Side-chain swaps in a minibinder against RPAC2

The target is DNA-directed RNA polymerases I and III subunit RPAC2, from Endopterygota.

Target sequence: MGALTELAGDEKNGDGSRTFVFNNEGHTLGNALKTIIARYPEVDFCGYTIPHPTEQKLHFRIQSHRERAIDLLKRGLEDLEALCDHTMNTFETEMNSFNATAVGSN

Starting binder sequence: QDLLEFVRNSFLDMLDEEFSKASERLKLIWDFRFRRVSKLFAEVFVKYGGSPEEAEELEKELLEAVEKKANQ

This is the structural model for those sequences.
């Protein structure tokens, strides 16, 4: 995950609306995170742009009248990480079974 | 060989199963998820005795499989 910052001057819009900048991220993170966060009932708008594709910067915007944008971002990232963790837990369960029944001469 | 084949097939089976279940919107999460875990699968391969050189090739192969499926 690249470094995360907020756009300068955005604080005038209240803490429910923010644009975050991710470095070294692109459409793959942008699409996945938007898909998750946009479905939260607290979110009025969620979207992203890549203003300068050669700079590898992702501008991610969240707007909410009920919650802080940063809290919604953190929740979205945690939910996305949980899906990856679930996949890994399934795999490691299968790996433990494989290892227990295999000729373990490694 | 048995370990490498097991890790590869486990990844590819999960990749295909989750893809077939995903709506068009959920395929975007599927794409991120499987690109992220491809490295982690290679790391587990090493943890269970796989060679680091094979792990590098495995990770590359798994990422290519994600990209190929995503572009269908």
């Amino acid at each position: 995950m690249g470094a995360l910052t907020e756009l300068a001057g955005d604080e005038k819009n209240g803490d429910g609306s923010r644009t975050f900048v991710f470095n070294n991220e692109g459409h793959t993170l942008g699409n996945a995170l938007k898909t998750i966060i946009a479905r939260y009932p607290e979110v009025d708008f969620c979207g992203y742009t890549i203003p300068h594709p050669t700079e590898q910067k992702l501008h991610f915007r969240i707007q909410s009248h009920r919650e802080r944008a940063i809290d919604l971002l953190k929740r979205g990232l945690e939910d996305l990480e949980a899906l990856c963790d679930h996949t890994m837990n399934t795999f490691e369960t299968e790996m433990n079974s494989f290892n227990a029944t295999a000729v373990g001469s490694n | 060989q048995d370990l490498l084949e097991f890790v590869r097939n486990s990844f590819l089976d999960m990749l295909d199963e989750e893809f077939s279940k995903a709506s068009e919107r959920l395929k975007l999460i599927w794409d991120f998820r499987f690109r992220r875990v491809s490295k982690l699968f290679a790391e587990v391969f090493v943890k269970y005795g796989g060679s680091p050189e094979e792990a590098e090739e495995l990770e590359k192969e798994l990422l290519e499989a994600v990209e190929k499926k995503a572009n269908q």

All structures here are predictions, and every effect on binding is computed from them rather than measured.

The first step, F6H, makes predicted affinity much lower than that of the parent, the best design so far. Phe6, in the binder's first helix, lies against target Glu94, Met95 and Phe98. With histidine the binder has no reliable placement, perhaps because a polar ring suits this largely oily patch poorly.

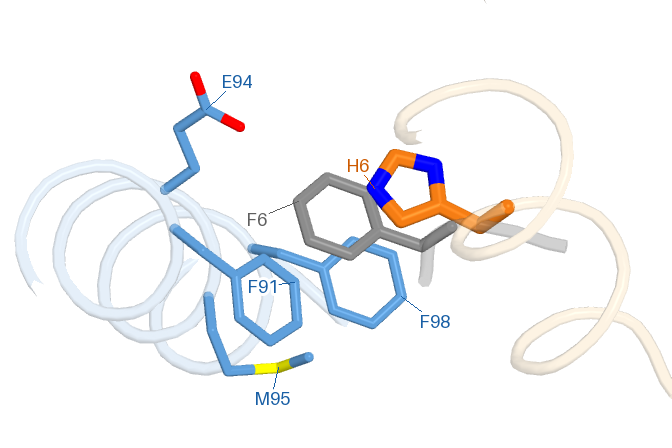
F6H laid onto the parent's pose near target Phe91, Glu94, Met95 and Phe98, with the old side chain gray, the new one orange and target residues blue. These views use one predicted model apiece and draw its polar contacts as dashes; some don't hold up in repeat predictions, and the text doesn't count them.

With I29R, in the second helix, predicted affinity is also far lower. Binder Ile29 rests on target Thr35 and Ile36. The variant's position is uncertain, but forcing a long, charged side chain into a nonpolar contact is a plausible cause.

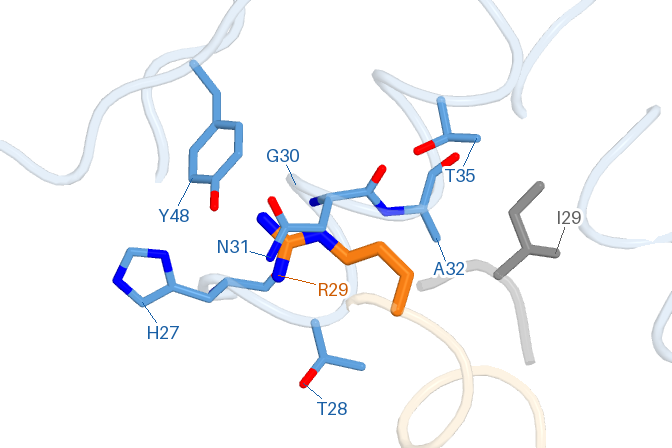
I29R laid onto the parent's pose, with target residues including Thr28, Asn31, Ala32 and Thr35.

F6A gives a much lower predicted affinity, and the complex cannot be modelled with confidence. A lone methyl group probably covers too little of the surface that binder Phe6 meets on target Glu94, Met95 and Phe98.

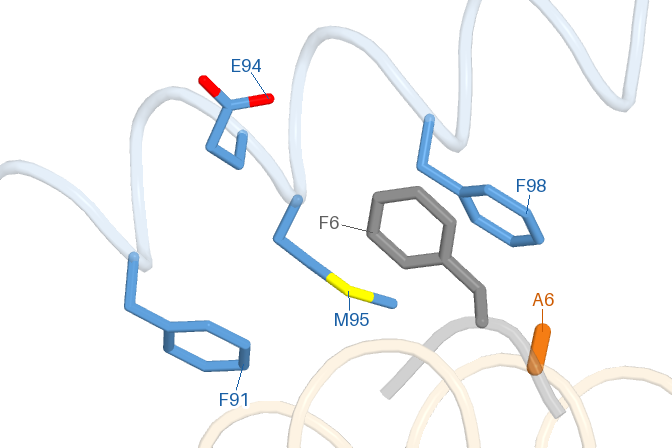
F6A beside target Phe91, Glu94, Met95 and Phe98.

Predicted affinity is far lower after D2M as well. Binder Asp2, at the start of the first helix, only grazes target Phe98, yet the methionine variant has no dependable placement. So faint a contact does not explain the loss.

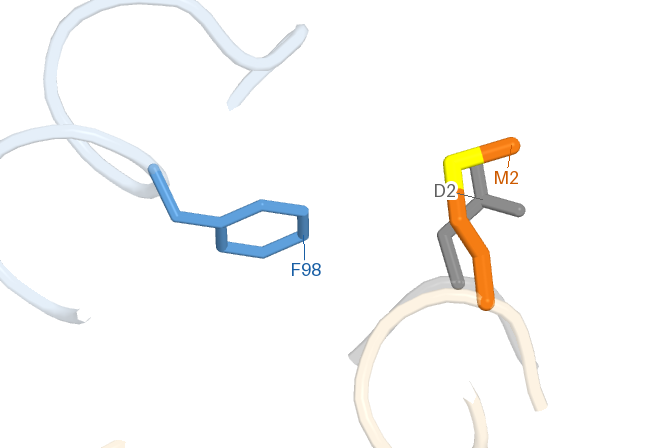
D2M laid onto the parent's pose near target Phe98.

The swap V7Q leaves predicted affinity much lower. Val7, in the binder's first helix, sits against the ring of target Phe91. Glutamine is longer and ends in a polar amide, either of which could be unwelcome there, though the model is too uncertain to show its contacts.

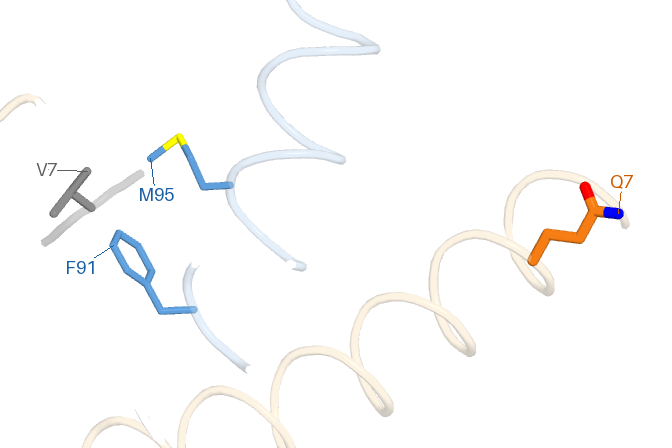
V7Q laid onto the parent's pose near target Phe91 and Met95.

With R25E, predicted affinity is higher. Arg25, in the binder's second helix, holds a positive charge close to target Arg39. Glutamate instead forms a salt bridge with Arg39 and lies against target Thr35, so the gain likely comes from turning repulsion into attraction. Elsewhere, binder Phe32 loses touch with target Cys84. This variant becomes the parent.

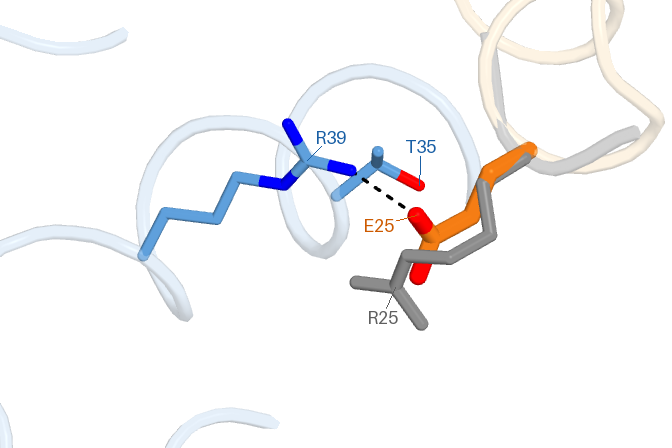
R25E beside target Thr35 and Arg39.

D13R brings a higher predicted affinity too. Asp13, in the binder's first helix, has no consistent partner, whereas arginine reaches target Glu94 and forms a salt bridge. Its length and positive charge both appear to suit this acidic neighbour. The swap is carried forward with R25E.

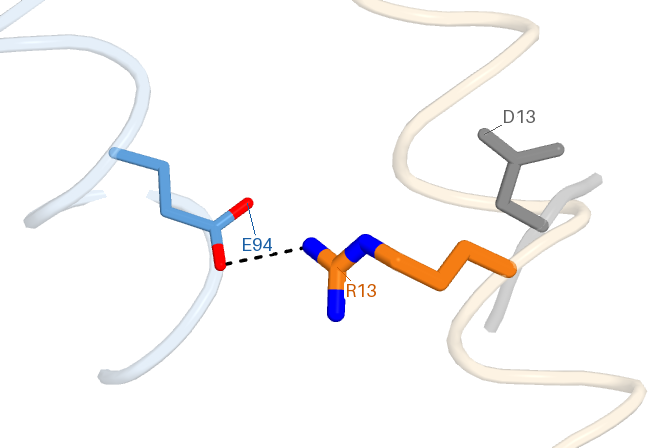
D13R beside target Glu94.

At the next step, F32M, predicted affinity is much lower. Phe32, in the binder's second helix, nestles among target Thr28, Leu29, Ala32 and Leu80, with a contact to Cys84 that comes and goes between models. Methionine keeps all but Cys84. The similar contacts suggest that shape matters, since a flexible chain may fill this site less well than a flat, rigid ring.

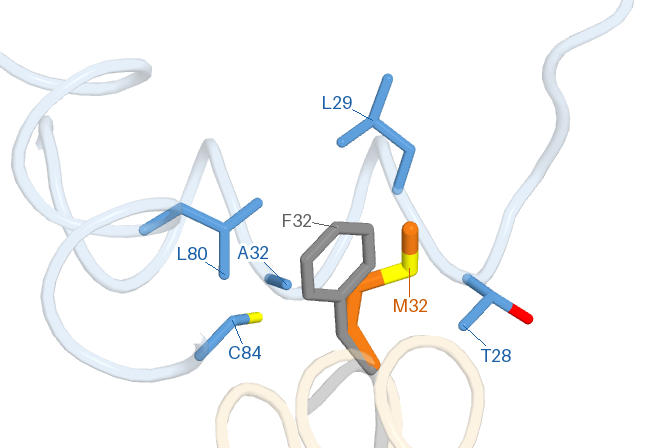
F32M among target Thr28, Leu29, Ala32, Leu80 and Cys84.

F32Y leaves predicted affinity about the same. Tyrosine touches the same target residues as methionine and likewise misses Cys84, so that absence is unlikely to explain the previous result. The aromatic ring seems to be what counts, and the hydroxyl brings no evident benefit. The parent keeps Phe32.

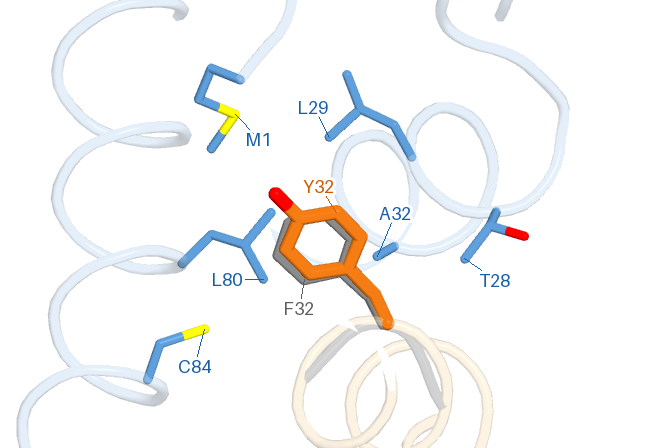
F32Y among target Met1, Thr28, Leu29, Ala32, Leu80 and Cys84.

A far lower predicted affinity follows V7L, and the binder can no longer be placed reliably. Leucine preserves the nonpolar character of binder Val7 against target Phe91, so polarity alone cannot account for the losses at this position. Leucine and glutamine both extend further than valine, which suggests a preference for a compact side chain.

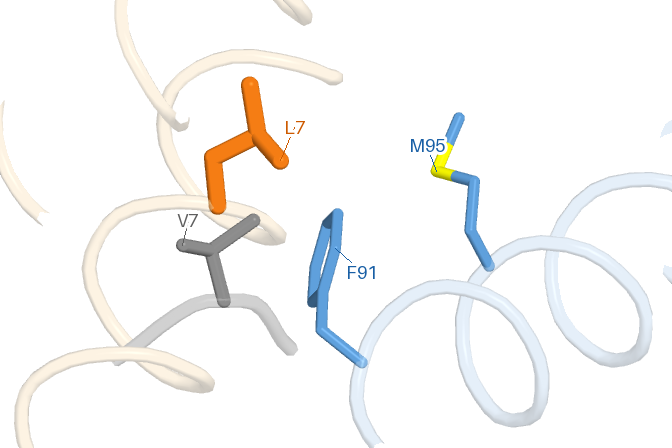
V7L beside target Phe91 and Met95.

After Q1M, predicted affinity is essentially unchanged. Gln1, at the binder's nonhelical tip, makes no lasting contact, and methionine merely brushes target Phe98. An oily side chain this far out probably buries too little to matter, and the swap is set aside.

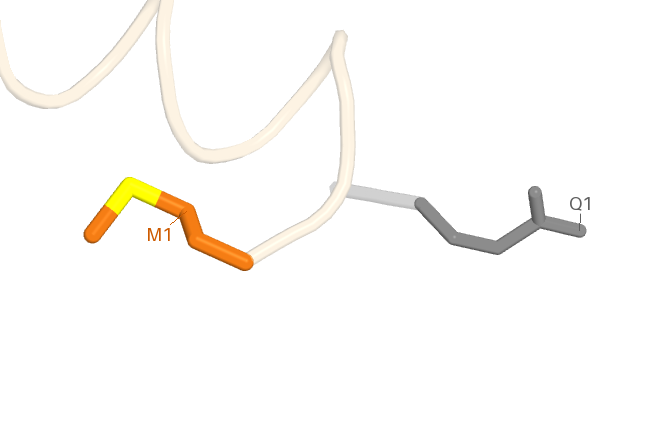
Q1M with the parent laid onto the variant's pose and no target residue near enough to draw.

V37T results in lower predicted affinity. Val37, in the binder's second helix, meets target Cys84, Thr87 and Met88, and threonine meets the same residues. The side chains are nearly identical in shape, so the likely cost is burying a hydroxyl where a methyl group used to sit. Valine stays.

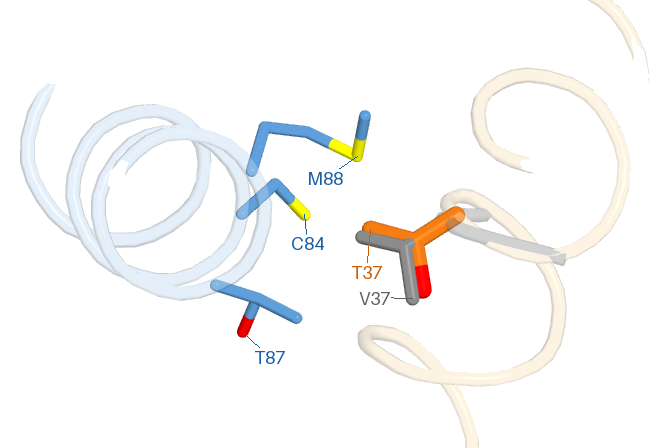
V37T beside target Cys84, Thr87 and Met88.

Predicted affinity is higher with R33V. Arg33, in the binder's second helix, lies along target Leu83 and Cys84 and makes hydrogen bonds to the Leu83 backbone and to Thr87. Valine gives up those bonds and retains the packing. A small nonpolar group may provide that packing without the cost of immobilising a long, charged side chain and stripping away its water. Val33 joins the parent.

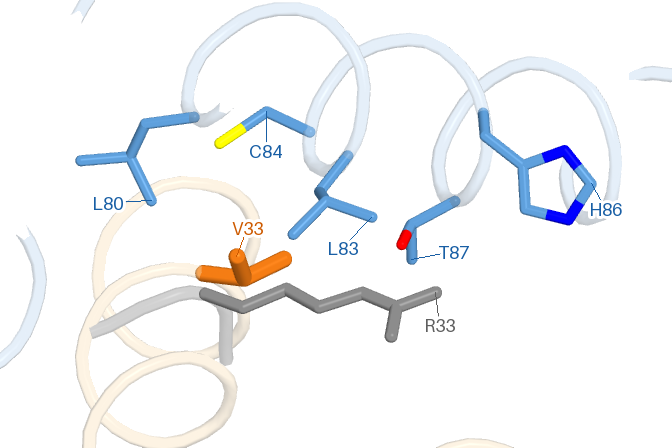
R33V beside target Leu80, Leu83, Cys84, His86 and Thr87.

Against this parent, F6I has lower predicted affinity and is dropped. Isoleucine still touches target Phe98 but loses Glu94 and Met95, and binder Leu3 and Val44 also part from Met95. Poorer coverage of that methionine may be responsible.

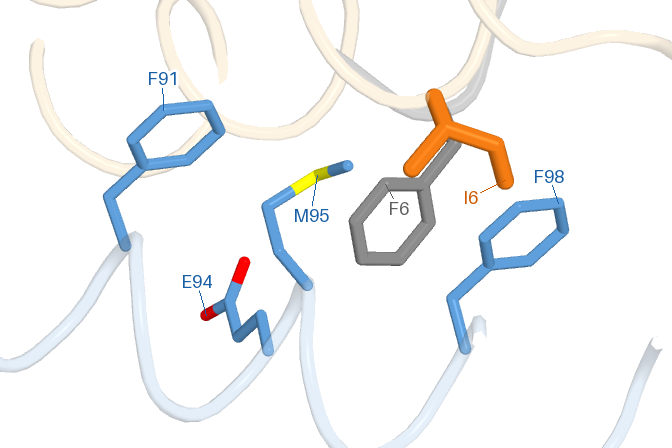
F6I beside target Phe91, Glu94, Met95 and Phe98.

V44I also makes predicted affinity lower. In the binder's second helix, valine and isoleucine both contact target Phe91 and Met95, and the variant adds a distant contact between binder Leu26 and target Arg39. These contacts do not explain the decline, although the extra carbon could crowd a snug site. The parent is unchanged.

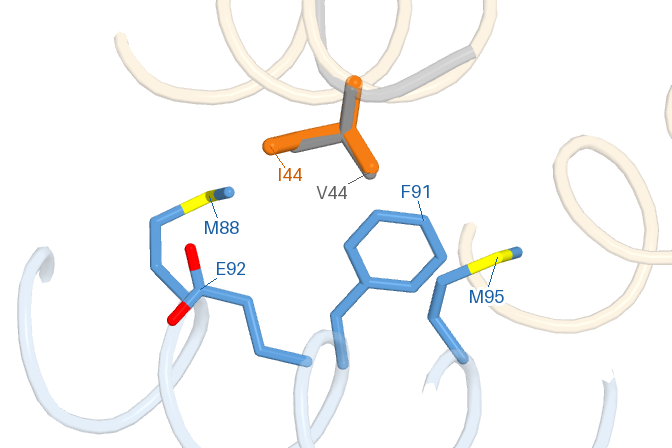
V44I beside target Met88, Phe91, Glu92 and Met95.

The swap L26E yields higher predicted affinity. Leu26, in the binder's second helix, hardly reaches target Arg39, while glutamate lies against it and forms a salt bridge. Next to binder Glu25, it seems to complete an acidic patch facing the arginine's positive charge. The swap is kept.

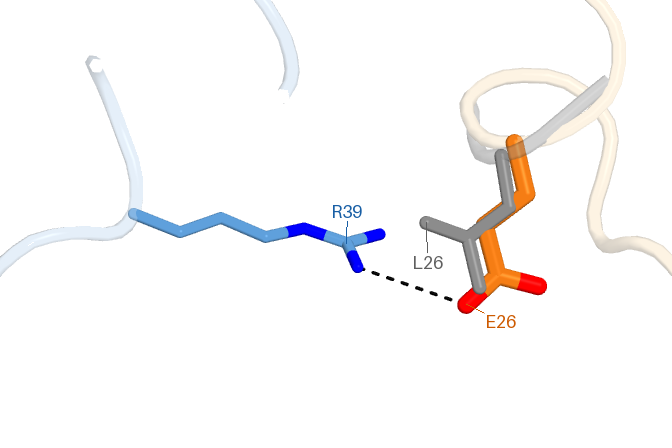
L26E beside target Arg39.

With F6V, predicted affinity stays about level. Valine retains target Phe98 and loses Glu94 and Met95. Binder Leu3 again leaves Met95, but this time binder Val7 gains contact with it and Val44 does not lose it. That may explain why valine is tolerated where isoleucine is not, though the two swaps are made in different parents. Phe6 remains in place.

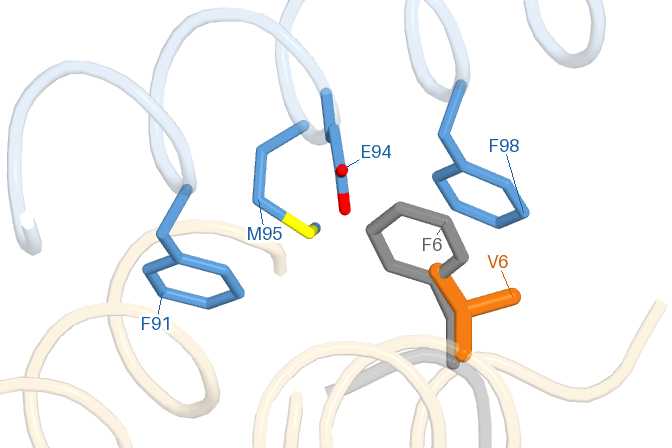
F6V beside target Phe91, Glu94, Met95 and Phe98.

Y48R makes little difference to predicted affinity. Tyr48, in the binder's second helix, rests on target Met95 and Asn99 and forms a hydrogen bond with Asn96. Arginine preserves the Met95 and Asn96 interactions and exchanges Asn99 for a salt bridge with target Glu92. The gain and loss appear to cancel, and the parent keeps tyrosine.

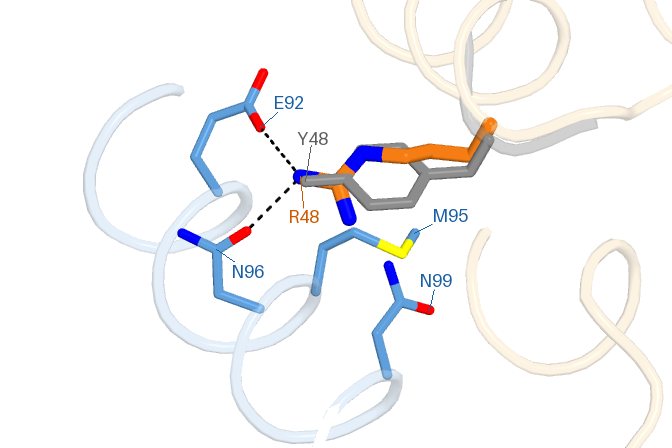
Y48R beside target Glu92, Met95, Asn96 and Asn99.

The best design of the series carries D13R, R25E, L26E and R33V, and its predicted affinity is much higher than that of the starting binder. Its interface is modelled with confidence.

Final binder sequence: QDLLEFVRNSFLRMLDEEFSKASEEEKLIWDFVFRRVSKLFAEVFVKYGGSPEEAEELEKELLEAVEKKANQ

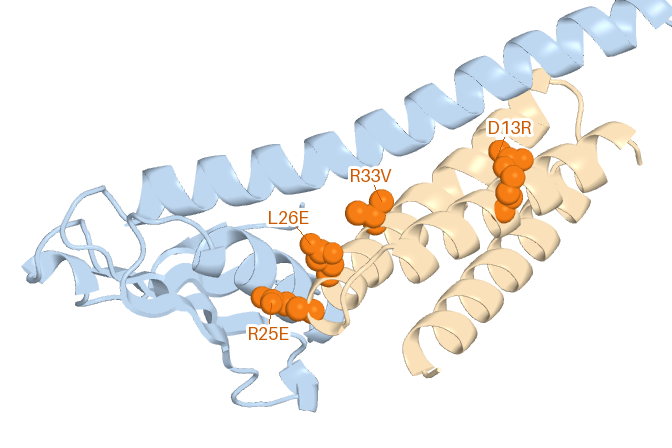
The whole final complex, with the target pale blue, the binder pale orange and the side chains changed by D13R, R25E, L26E and R33V as orange spheres.

Against this target, the predictions favor a closely fitted nonpolar face spread over two helices. Binder position 32 calls for an aromatic ring, phenylalanine or tyrosine, against target Thr28, Leu29, Ala32 and Leu80. Compact valines suit binder positions 7, 33, 37 and 44, along the target helix bearing Leu83, Cys84, Met88, Phe91 and Met95, while binder Ile29 covers target Thr35 and Ile36. Phenylalanine is the dependable choice at binder position 6, although valine matches it in a design where neighbouring side chains cover target Met95.

Around that face, the predictions favor complementary charges, with glutamates at binder positions 25 and 26 for target Arg39 and arginine at position 13 for target Glu94. Binder position 48 accepts tyrosine or arginine, so a new salt bridge is not always a gain. They disfavor a positive charge beside target Arg39, the polar replacements tried at binder positions 6, 7, 29 and 37, and extra bulk at 7 and 44. Alanine or isoleucine at 6 and methionine at 32 also give lower predicted affinity, as does methionine at 2, for reasons the contacts leave open.